# An antibody Fv against Xanthomonadaceae TonB

The starting design is an antibody Fv that sits across the strands and N-terminal stretch of its target, the energy transducer TonB from Xanthomonadaceae.

Target: APAAPGETLAPGDVPVPIPGQTPAPEYPPAAMRSGDQGTVLVRVEVGADGVPTSVEVAQRSGSRDLDRAAVNAVRQWRFQPAQRDGQAVAGAVTVPIDFKMR

Starting design: VH: EVQLVQSGAEVKKPGSSVKVSCKASGGTFGYYTISWVRQAPGQGLEWMGGILLIFGRENYAQKFQGRVTITADESTSTAYMELSSLRSEDTAVYYCARNFWFSLYLTSWGQGTLVTVSS VL: NFMLTQPHSVSESPGKTVTISCTRSSGSIGSKYVYWYQQRPGSAPTTVIRRNSARASGVPDRFSGSIDSSSNSASLTISGLKTEDEADYYCQSGDPYLNYLVFGGGTKLTVL

The predicted pose of the binder on its target:
């Protein structure tokens, strides 16, 4: 038998955001006024149809407004679903959402 | 099987810049982070920065902030690292390596590019 | 970010067992996976251990990896040492989503 294969991290093992179907979050006005910046890590469960079924914060940015904006945006994303044996299956992936003021 | 092939060795003068290329074959280029790691003679591995291709995000080690620029061209599956204001202590072998953007596992390493900085 | 500290060198006789430590300076060792690389002179590093404890393809089963939360460290253990195991070994961690890597300082293994 091969060495413990564990969870394979190859393409197809997790859902992948579809370019052009990943609308950016709006910078929340309250967070903009407060100067809040940071990265939100968002965990997404994605159905076999490529649609998010659960969207939650995996790592907070330090700003509740930014966290909420990130989750709201990712709910609108569409994904190429995970694959198993050539069949689309439900899967999960974590995506980073940046809020920066330059 | 994925291979990373880097550009050839370079000899540079202090104060100049170097740009090293890293061409990837196999797999979907956009799923990867391409990281740049250098190793001065007799020294350890030192992460310089990387580019998370699917989101177009780069990040750099603090030590190199302001001197390093990492870019990628998806149409040619090639990443680039440019280091400016070269000094003699920048003499090193420069590696590219790659991992899926959701993993720390560096699945492939380039062959390394020796950059020698001398007057 | 955090640092990973390794001993500069270790040595041991053929047939014996050696353990190379990798201590994390802040945050929990268990919060992100640890990987181990072997590097011989003139070559790029190659993976020996992934995800704390899983051997990479083709790596002999005398190589093993572990983590220990009480010492906040990872370990690479090589049993039945062979002269071919003489190399530099690096631990590595980081955060793939925040896009940074952290390497230990490296350990030169000498097989005497």
């Amino acid at each position: 038998a091969p060495a413990a294969p564990g969870e394979t991290l190859a393409p197809g093992d997790v859902p992948v955001p579809i370019p052009g179907q990943t609308p950016a979050p709006e910078y929340p006005p309250a967070a903009m006024r407060s100067g809040d910046q940071g990265t939100v890590l968002v965990r997404v469960e994605v159905g076999a149809d490529g649609v998010p079924t659960s969207v939650e914060v995996a790592q907070r940015s330090g700003s509740r407004d930014l966290d909420r904006a990130a989750v709201n945006a990712v709910r609108q994303w569409r994904f190429q679903p995970a694959q198993r044996d050539g069949q689309a299956v439900a899967g999960a992936v974590t995506v980073p959402i940046d809020f920066k003021m330059r | 099987e994925v291979q990373l092939v880097q550009s050839g060795a370079e000899v540079k003068k202090p104060g100049s810049s170097v740009k090293v290329s890293c061409k990837a074959s196999g797999g979907t280029f956009g799923y990867y982070t391409i990281s740049w790691v250098r190793q001065a003679p007799g020294q350890g591995l030192e992460w310089m920065g990387g580019i998370l291709l699917i989101f177009g995000r780069e990040n750099y080690a603090q030590k190199f902030q302001g001197r390093v620029t990492i870019t990628a061209d998806e149409s040619t599956s090639t990443a680039y690292m440019e280091l400016s204001s070269l000094r003699s202590e920048d003499t090193a072998v420069y590696y590219c390596a790659r991992n899926f953007w959701f993993s720390l596992y560096l699945t492939s390493w380039g062959q390394g590019t020796l950059v020698t900085v001398s007057s | 970010n955090f640092m990973l500290t390794q001993p500069h060198s270790v040595s041991e006789s053929p047939g014996k067992t050696v353990t190379i430590s990798c201590t994390r300076s802040s945050g929990s060792i268990g919060s992100k996976y640890v990987y181990w690389y072997q590097q011989r002179p003139g070559s790029a590093p190659t993976t020996v251990i992934r995800r704390n404890s899983a051997r990479a393809s083709g790596v002999p089963d005398r190589f093993s990896g572990s983590i220990d939360s009480s010492s906040n460290s990872a370990s690479l253990t090589i049993s039945g040492l062979k002269t071919e195991d003489e190399a530099d070994y690096y631990c590595q961690s980081g955060d793939p989503y925040l896009n940074y890597l952290v390497f230990g300082g490296g350990t030169k293994l000498t097989v005497l």

Every structure and binding outcome here is computed rather than measured. Numbering runs sequentially along each chain, not by an antibody scheme.

On the strand side, heavy W101 lies against target V93, T94 and V95, and heavy F55 against target P17, V95 and P96. Heavy R57 forms a salt bridge with target D98, while light Y97 and L98 together cover target T39, L41 and T94. Toward the N-terminus, heavy Y31, F100, F102 and S103 share target L9, A10, P11, V14 and V16. Light R50 hydrogen-bonds to the backbone of target A4, and light R51 rests on target E7.

Each variant is compared with the baseline, meaning the best design so far.

## Light CDR2

Modelling A to I at light position 54 places the variant about level with the baseline, so the starting design stays. The alanine only grazes target A4, which suggests that little depends on it. The variant has no reliable pose to show where the isoleucine goes.

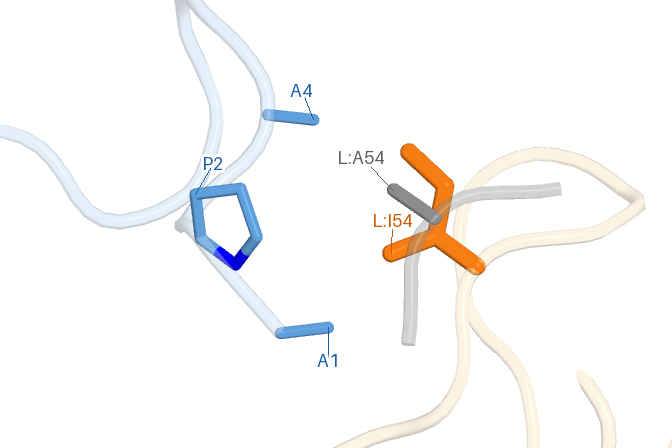
A to I at light position 54, with the old side chain in gray, the new one in orange, and target A1, P2 and A4 in blue. Dashes in these pictures mark polar contacts in a single prediction; only those that persist from model to model count as bonds in the text.

## Heavy CDR1 and CDR2

If the heavy chain takes F to S at position 55 and R to N at position 57, binding is predicted to go down. No dependable pose emerges. Serine probably cannot replace the ring against target P17, V95 and P96, and neutral asparagine cannot keep the salt bridge to target D98. Either loss could be responsible.

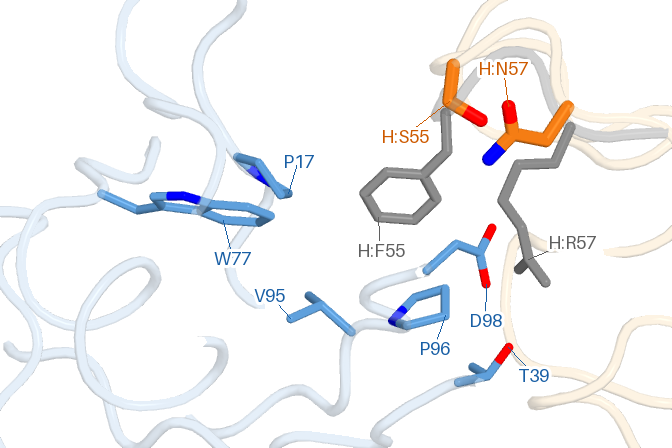
F to S at heavy position 55 and R to N at heavy position 57, overlaid on the baseline pose beside target P17, V95, P96 and D98.

Introduce G to A at heavy position 30 and R to K at heavy position 57, and predicted binding improves. Both mutations enter the baseline. Neither residue at position 30 contacts the target steadily, while the lysine keeps the salt bridge to target D98 and gives up target P96.

The pose also shifts: heavy F102 trades target L9 for V93, light Y97 gains target P96, and heavy F100 leaves target A10 and P11. The gain cannot be assigned to either mutation alone.

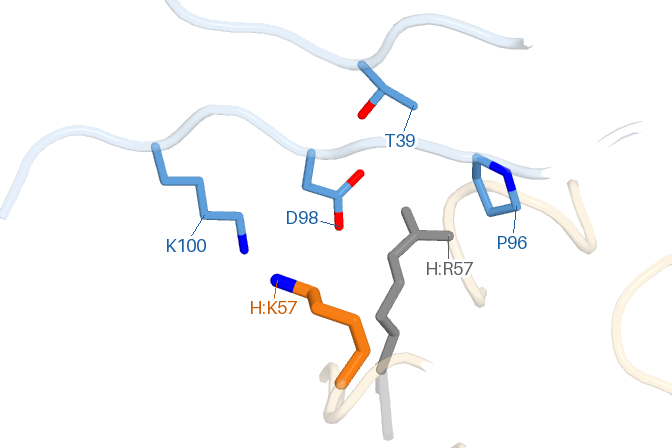
R to K at heavy position 57, with target T39, P96, D98 and K100.

With Y to G at heavy position 31 and F to N at heavy position 55, the binder is expected to fall far short of the baseline. The tyrosine lies against target V16 and hydrogen-bonds to target Q80 and the P17 backbone. The phenylalanine covers target W77, V95 and P96. The variant cannot be placed with confidence, but removing both rings plausibly strips away much of the nonpolar contact, along with those hydrogen bonds.

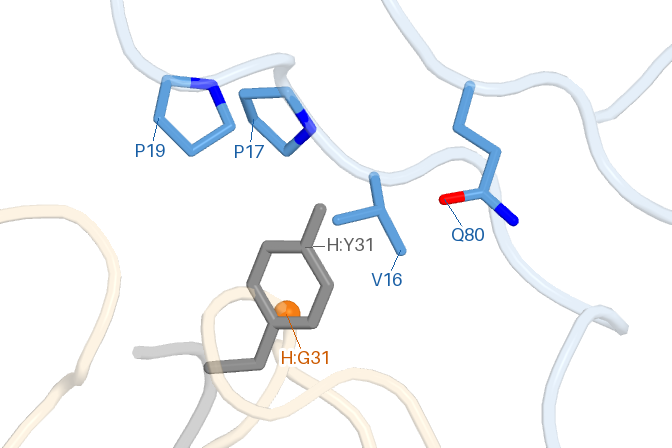
Y to G at heavy position 31, with target V16, P17, P19 and Q80.

## The light chain and neighbouring heavy CDR3

The prediction for Y to F at light position 33 is about even with the baseline, and the tyrosine stays. Without the hydroxyl, this CDR1 residue loses its contact with target A4. Heavy F100 regains target P11 while heavy F102 loses target V93, small changes that may cancel.

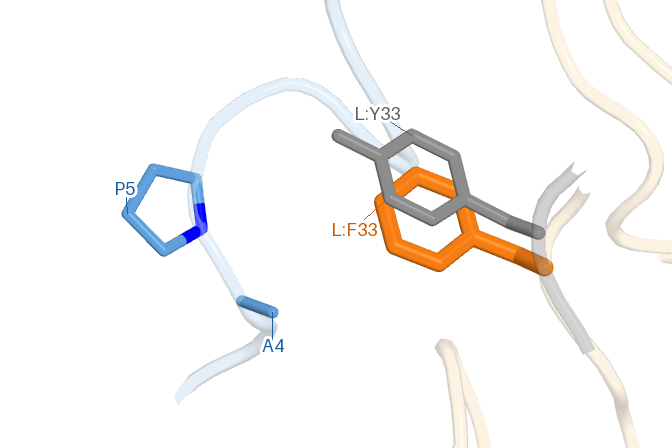
Y to F at light position 33, with target A4 and P5.

If L to I is applied at light position 98, computed binding drops. The leucine, in CDR3, rests on target T39. Isoleucine is the same size but branches closer to the backbone, so shape may matter here, though there is no reliable pose to confirm it.

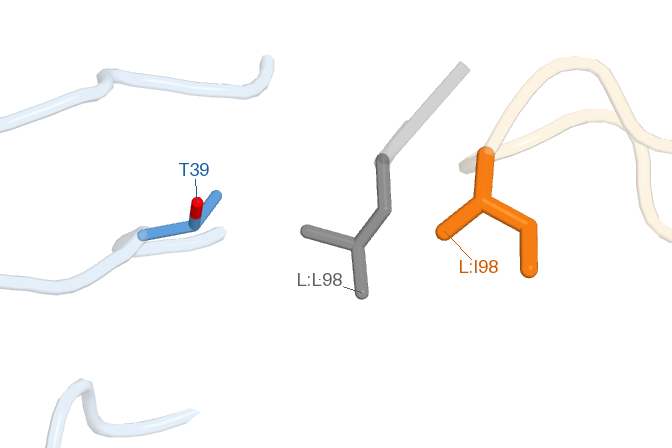
L to I at light position 98, with target T39.

Combine S to K at heavy position 103 with R to H at light position 50, and the result is a predicted decline in binding. The serine only brushes target G6 and E7, whereas the framework arginine now forms a salt bridge with target E7. A mostly neutral histidine would probably lose that pairing, but the pose is uncertain and the lysine may also contribute.

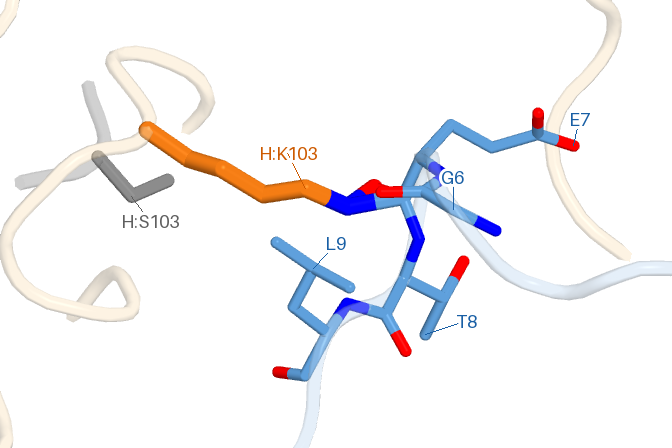
S to K at heavy position 103, with target G6, E7, T8 and L9.

As long as it carries R to Y at light position 51, the binder is expected to underperform the baseline. This CDR2 arginine touches target A4 and makes a second salt bridge to target E7. The tyrosine's placement is unresolved, but losing a positive charge beside the glutamate is a likely cause.

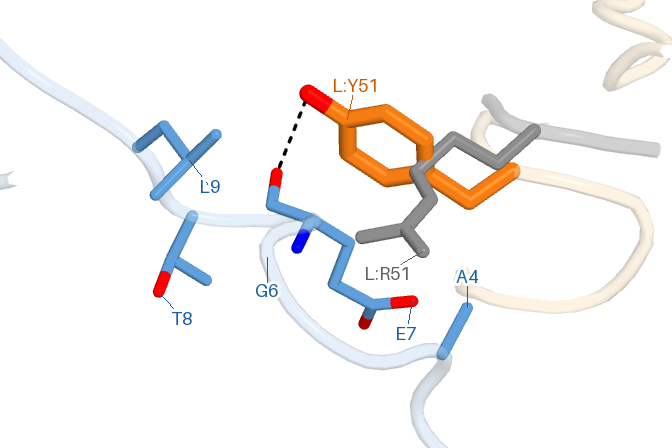
R to Y at light position 51, with target A4, G6, E7, T8 and L9.

## Heavy CDR3 and CDR2

Modelling puts F to L at heavy position 102 above the baseline, and the mutation is carried forward. The phenylalanine presses against target V14 and V93, whereas the leucine only skims target V14, V93 and T94. These lighter contacts do not explain the gain, though a smaller hydrophobic side chain may be easier to accommodate.

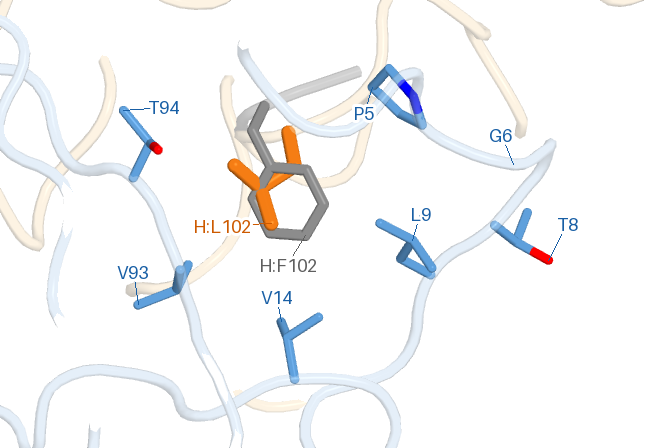
F to L at heavy position 102, with target L9, V14, V93 and T94.

If F to Q is made at heavy position 55, predicted binding weakens. Glutamine hydrogen-bonds to the backbone of target P96 but gives up the ring's packing against target P17, W77, V95 and P96. Nearby, heavy A30 replaces heavy I54 against target P19, heavy Y31 loses its hydrogen bond to target P17, and heavy K57 stops packing against target D98. This single mutation suggests that a polar bond is a poor substitute for covering the hydrophobic patch, in line with the serine and asparagine variants.

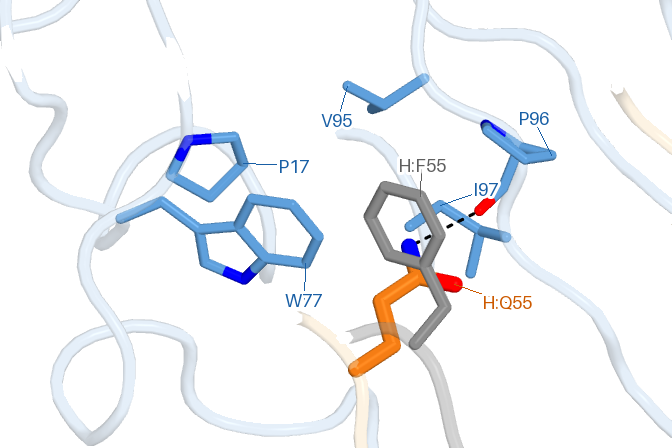
F to Q at heavy position 55, with target P17, W77, V95 and P96.

Introduce S to Y at heavy position 103 and predicted binding hardly shifts, so the serine remains. Where serine just reaches target E7, tyrosine lies along target P5, G6 and E7 and hydrogen-bonds to the G6 backbone. Heavy Y31 meanwhile loses target P11, which may offset the added contact.

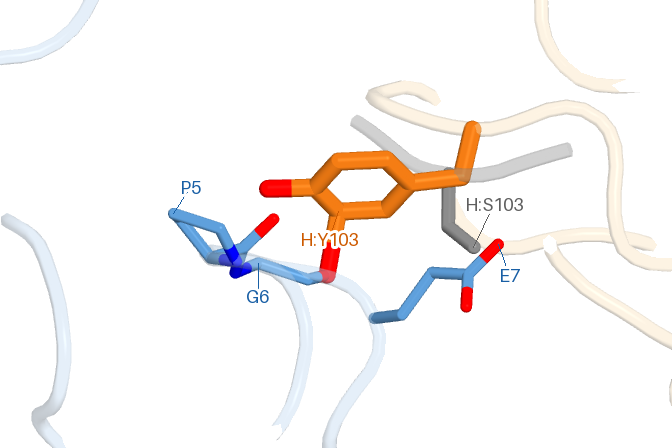
S to Y at heavy position 103, with target P5, G6 and E7.

## Light CDR1

With Y to L at light position 35, the binder is predicted to trail the baseline. Neither side chain holds a steady contact with the target, yet heavy K57 loses its packing and salt bridge with target D98, and heavy W101 loses target P96. The tyrosine may therefore help position the loops that do make contact.

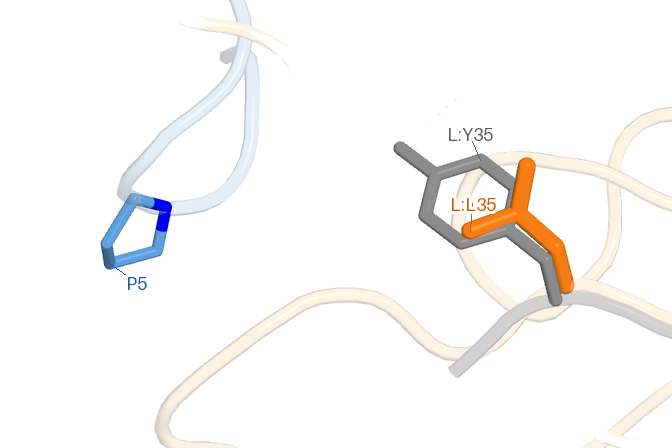
Y to L at light position 35, with target P5.

## The CDR3 loops

The computed ranking places L to G at heavy position 102 below the baseline. Faint contacts with target V14, V93 and T94 give way to faint ones with target G6, E7 and T8. Glycine removes the hydrophobic side chain and may loosen the loop. Since leucine also outranks phenylalanine, an intermediate size appears to fit best.

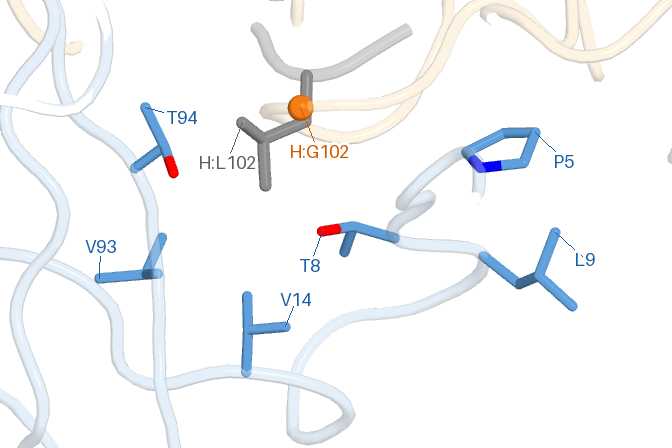
L to G at heavy position 102, with target T8, L9, V14, V93 and T94.

If the light chain takes Y to V at position 97, predicted binding stays roughly flat, and the baseline keeps its tyrosine. The ring spans target L41, T94 and P96, of which valine reaches only P96. Light L98 picks up target L41, perhaps compensating.

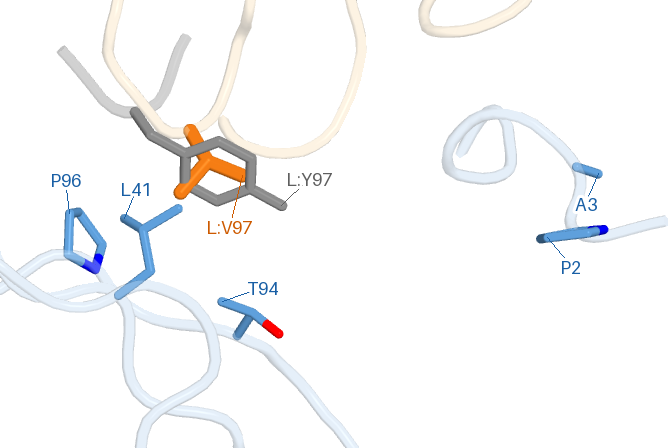
Y to V at light position 97, with target L41, T94 and P96.

Introduce W to I at heavy position 101 and predicted binding falls steeply. The tryptophan stretches along the target strand from V93 to P96. The variant yields no trustworthy pose, but isoleucine is probably too small to replace that broad, flat ring system.

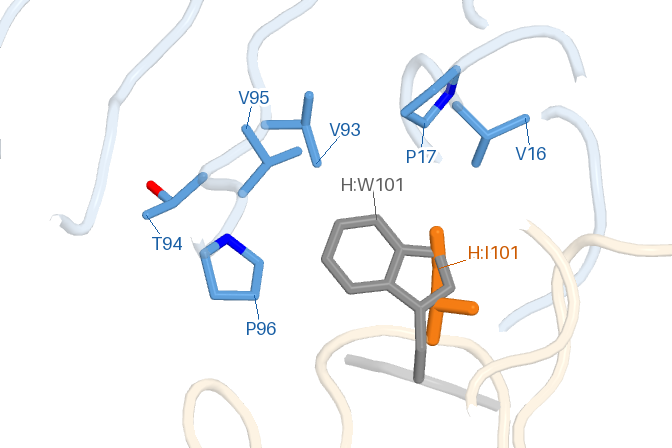
W to I at heavy position 101, with target V93, T94, V95 and P96.

As long as Y to E at heavy position 105 is included, the binder is predicted to outbind the baseline by a wide margin, and the mutation is kept. Tyrosine makes only glancing contact with target E7, while glutamate hydrogen-bonds to target T8. Heavy L102 settles against target V14, and light R50 gains packing and a backbone hydrogen bond at target G6, although heavy K57 loses its packing against target D98. The smaller, polar side chain may let the target's N-terminal loop seat more closely.

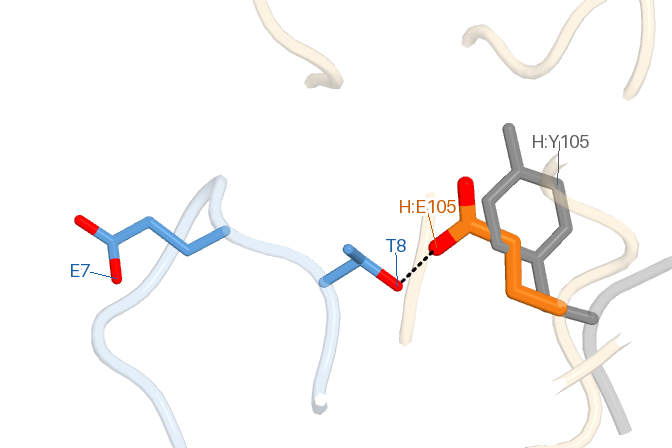
Y to E at heavy position 105, with target E7 and T8.

## The whole interface

The best design of the series carries four heavy-chain mutations: G to A at position 30, R to K at position 57, F to L at position 102 and Y to E at position 105. Its predicted binding is far better than the starting design's, and its interface is modelled with moderate confidence.

Final design: VH: EVQLVQSGAEVKKPGSSVKVSCKASGGTFAYYTISWVRQAPGQGLEWMGGILLIFGKENYAQKFQGRVTITADESTSTAYMELSSLRSEDTAVYYCARNFWLSLELTSWGQGTLVTVSS VL: NFMLTQPHSVSESPGKTVTISCTRSSGSIGSKYVYWYQQRPGSAPTTVIRRNSARASGVPDRFSGSIDSSSNSASLTISGLKTEDEADYYCQSGDPYLNYLVFGGGTKLTVL

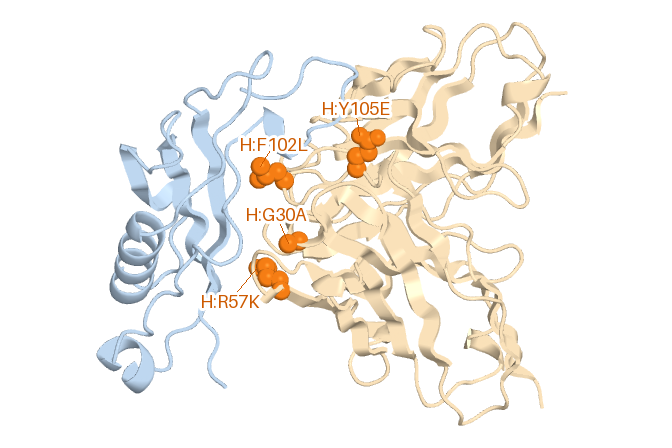
The final complex, with the target in pale blue, the binder in pale orange and the side chains that differ from the start as orange spheres.

The predictions favor large aromatic side chains over the target's nonpolar surface: tryptophan at heavy 101 against target V93 and V95, and phenylalanine at heavy 55 against target P17, W77, V95 and P96. Tyrosine at heavy 31 adds packing and hydrogen bonds, though it is never tested alone. Heavy 102 does best with a medium-sized hydrophobic residue, leucine, beside target L9, V14 and V93.

Around this core, they favor glutamate at heavy 105 to bond with target T8, a positive charge at heavy 57 opposite target D98, and arginine at light 51, and probably light 50, near target E7. Light Y35 and L98 are best retained, while light 33, 54 and 97 and heavy 103 tolerate the mutations tried. The changes to avoid are shrinking heavy 101, making heavy 55 polar, cutting heavy 102 back to glycine and removing the arginines beside the target's N-terminal loop.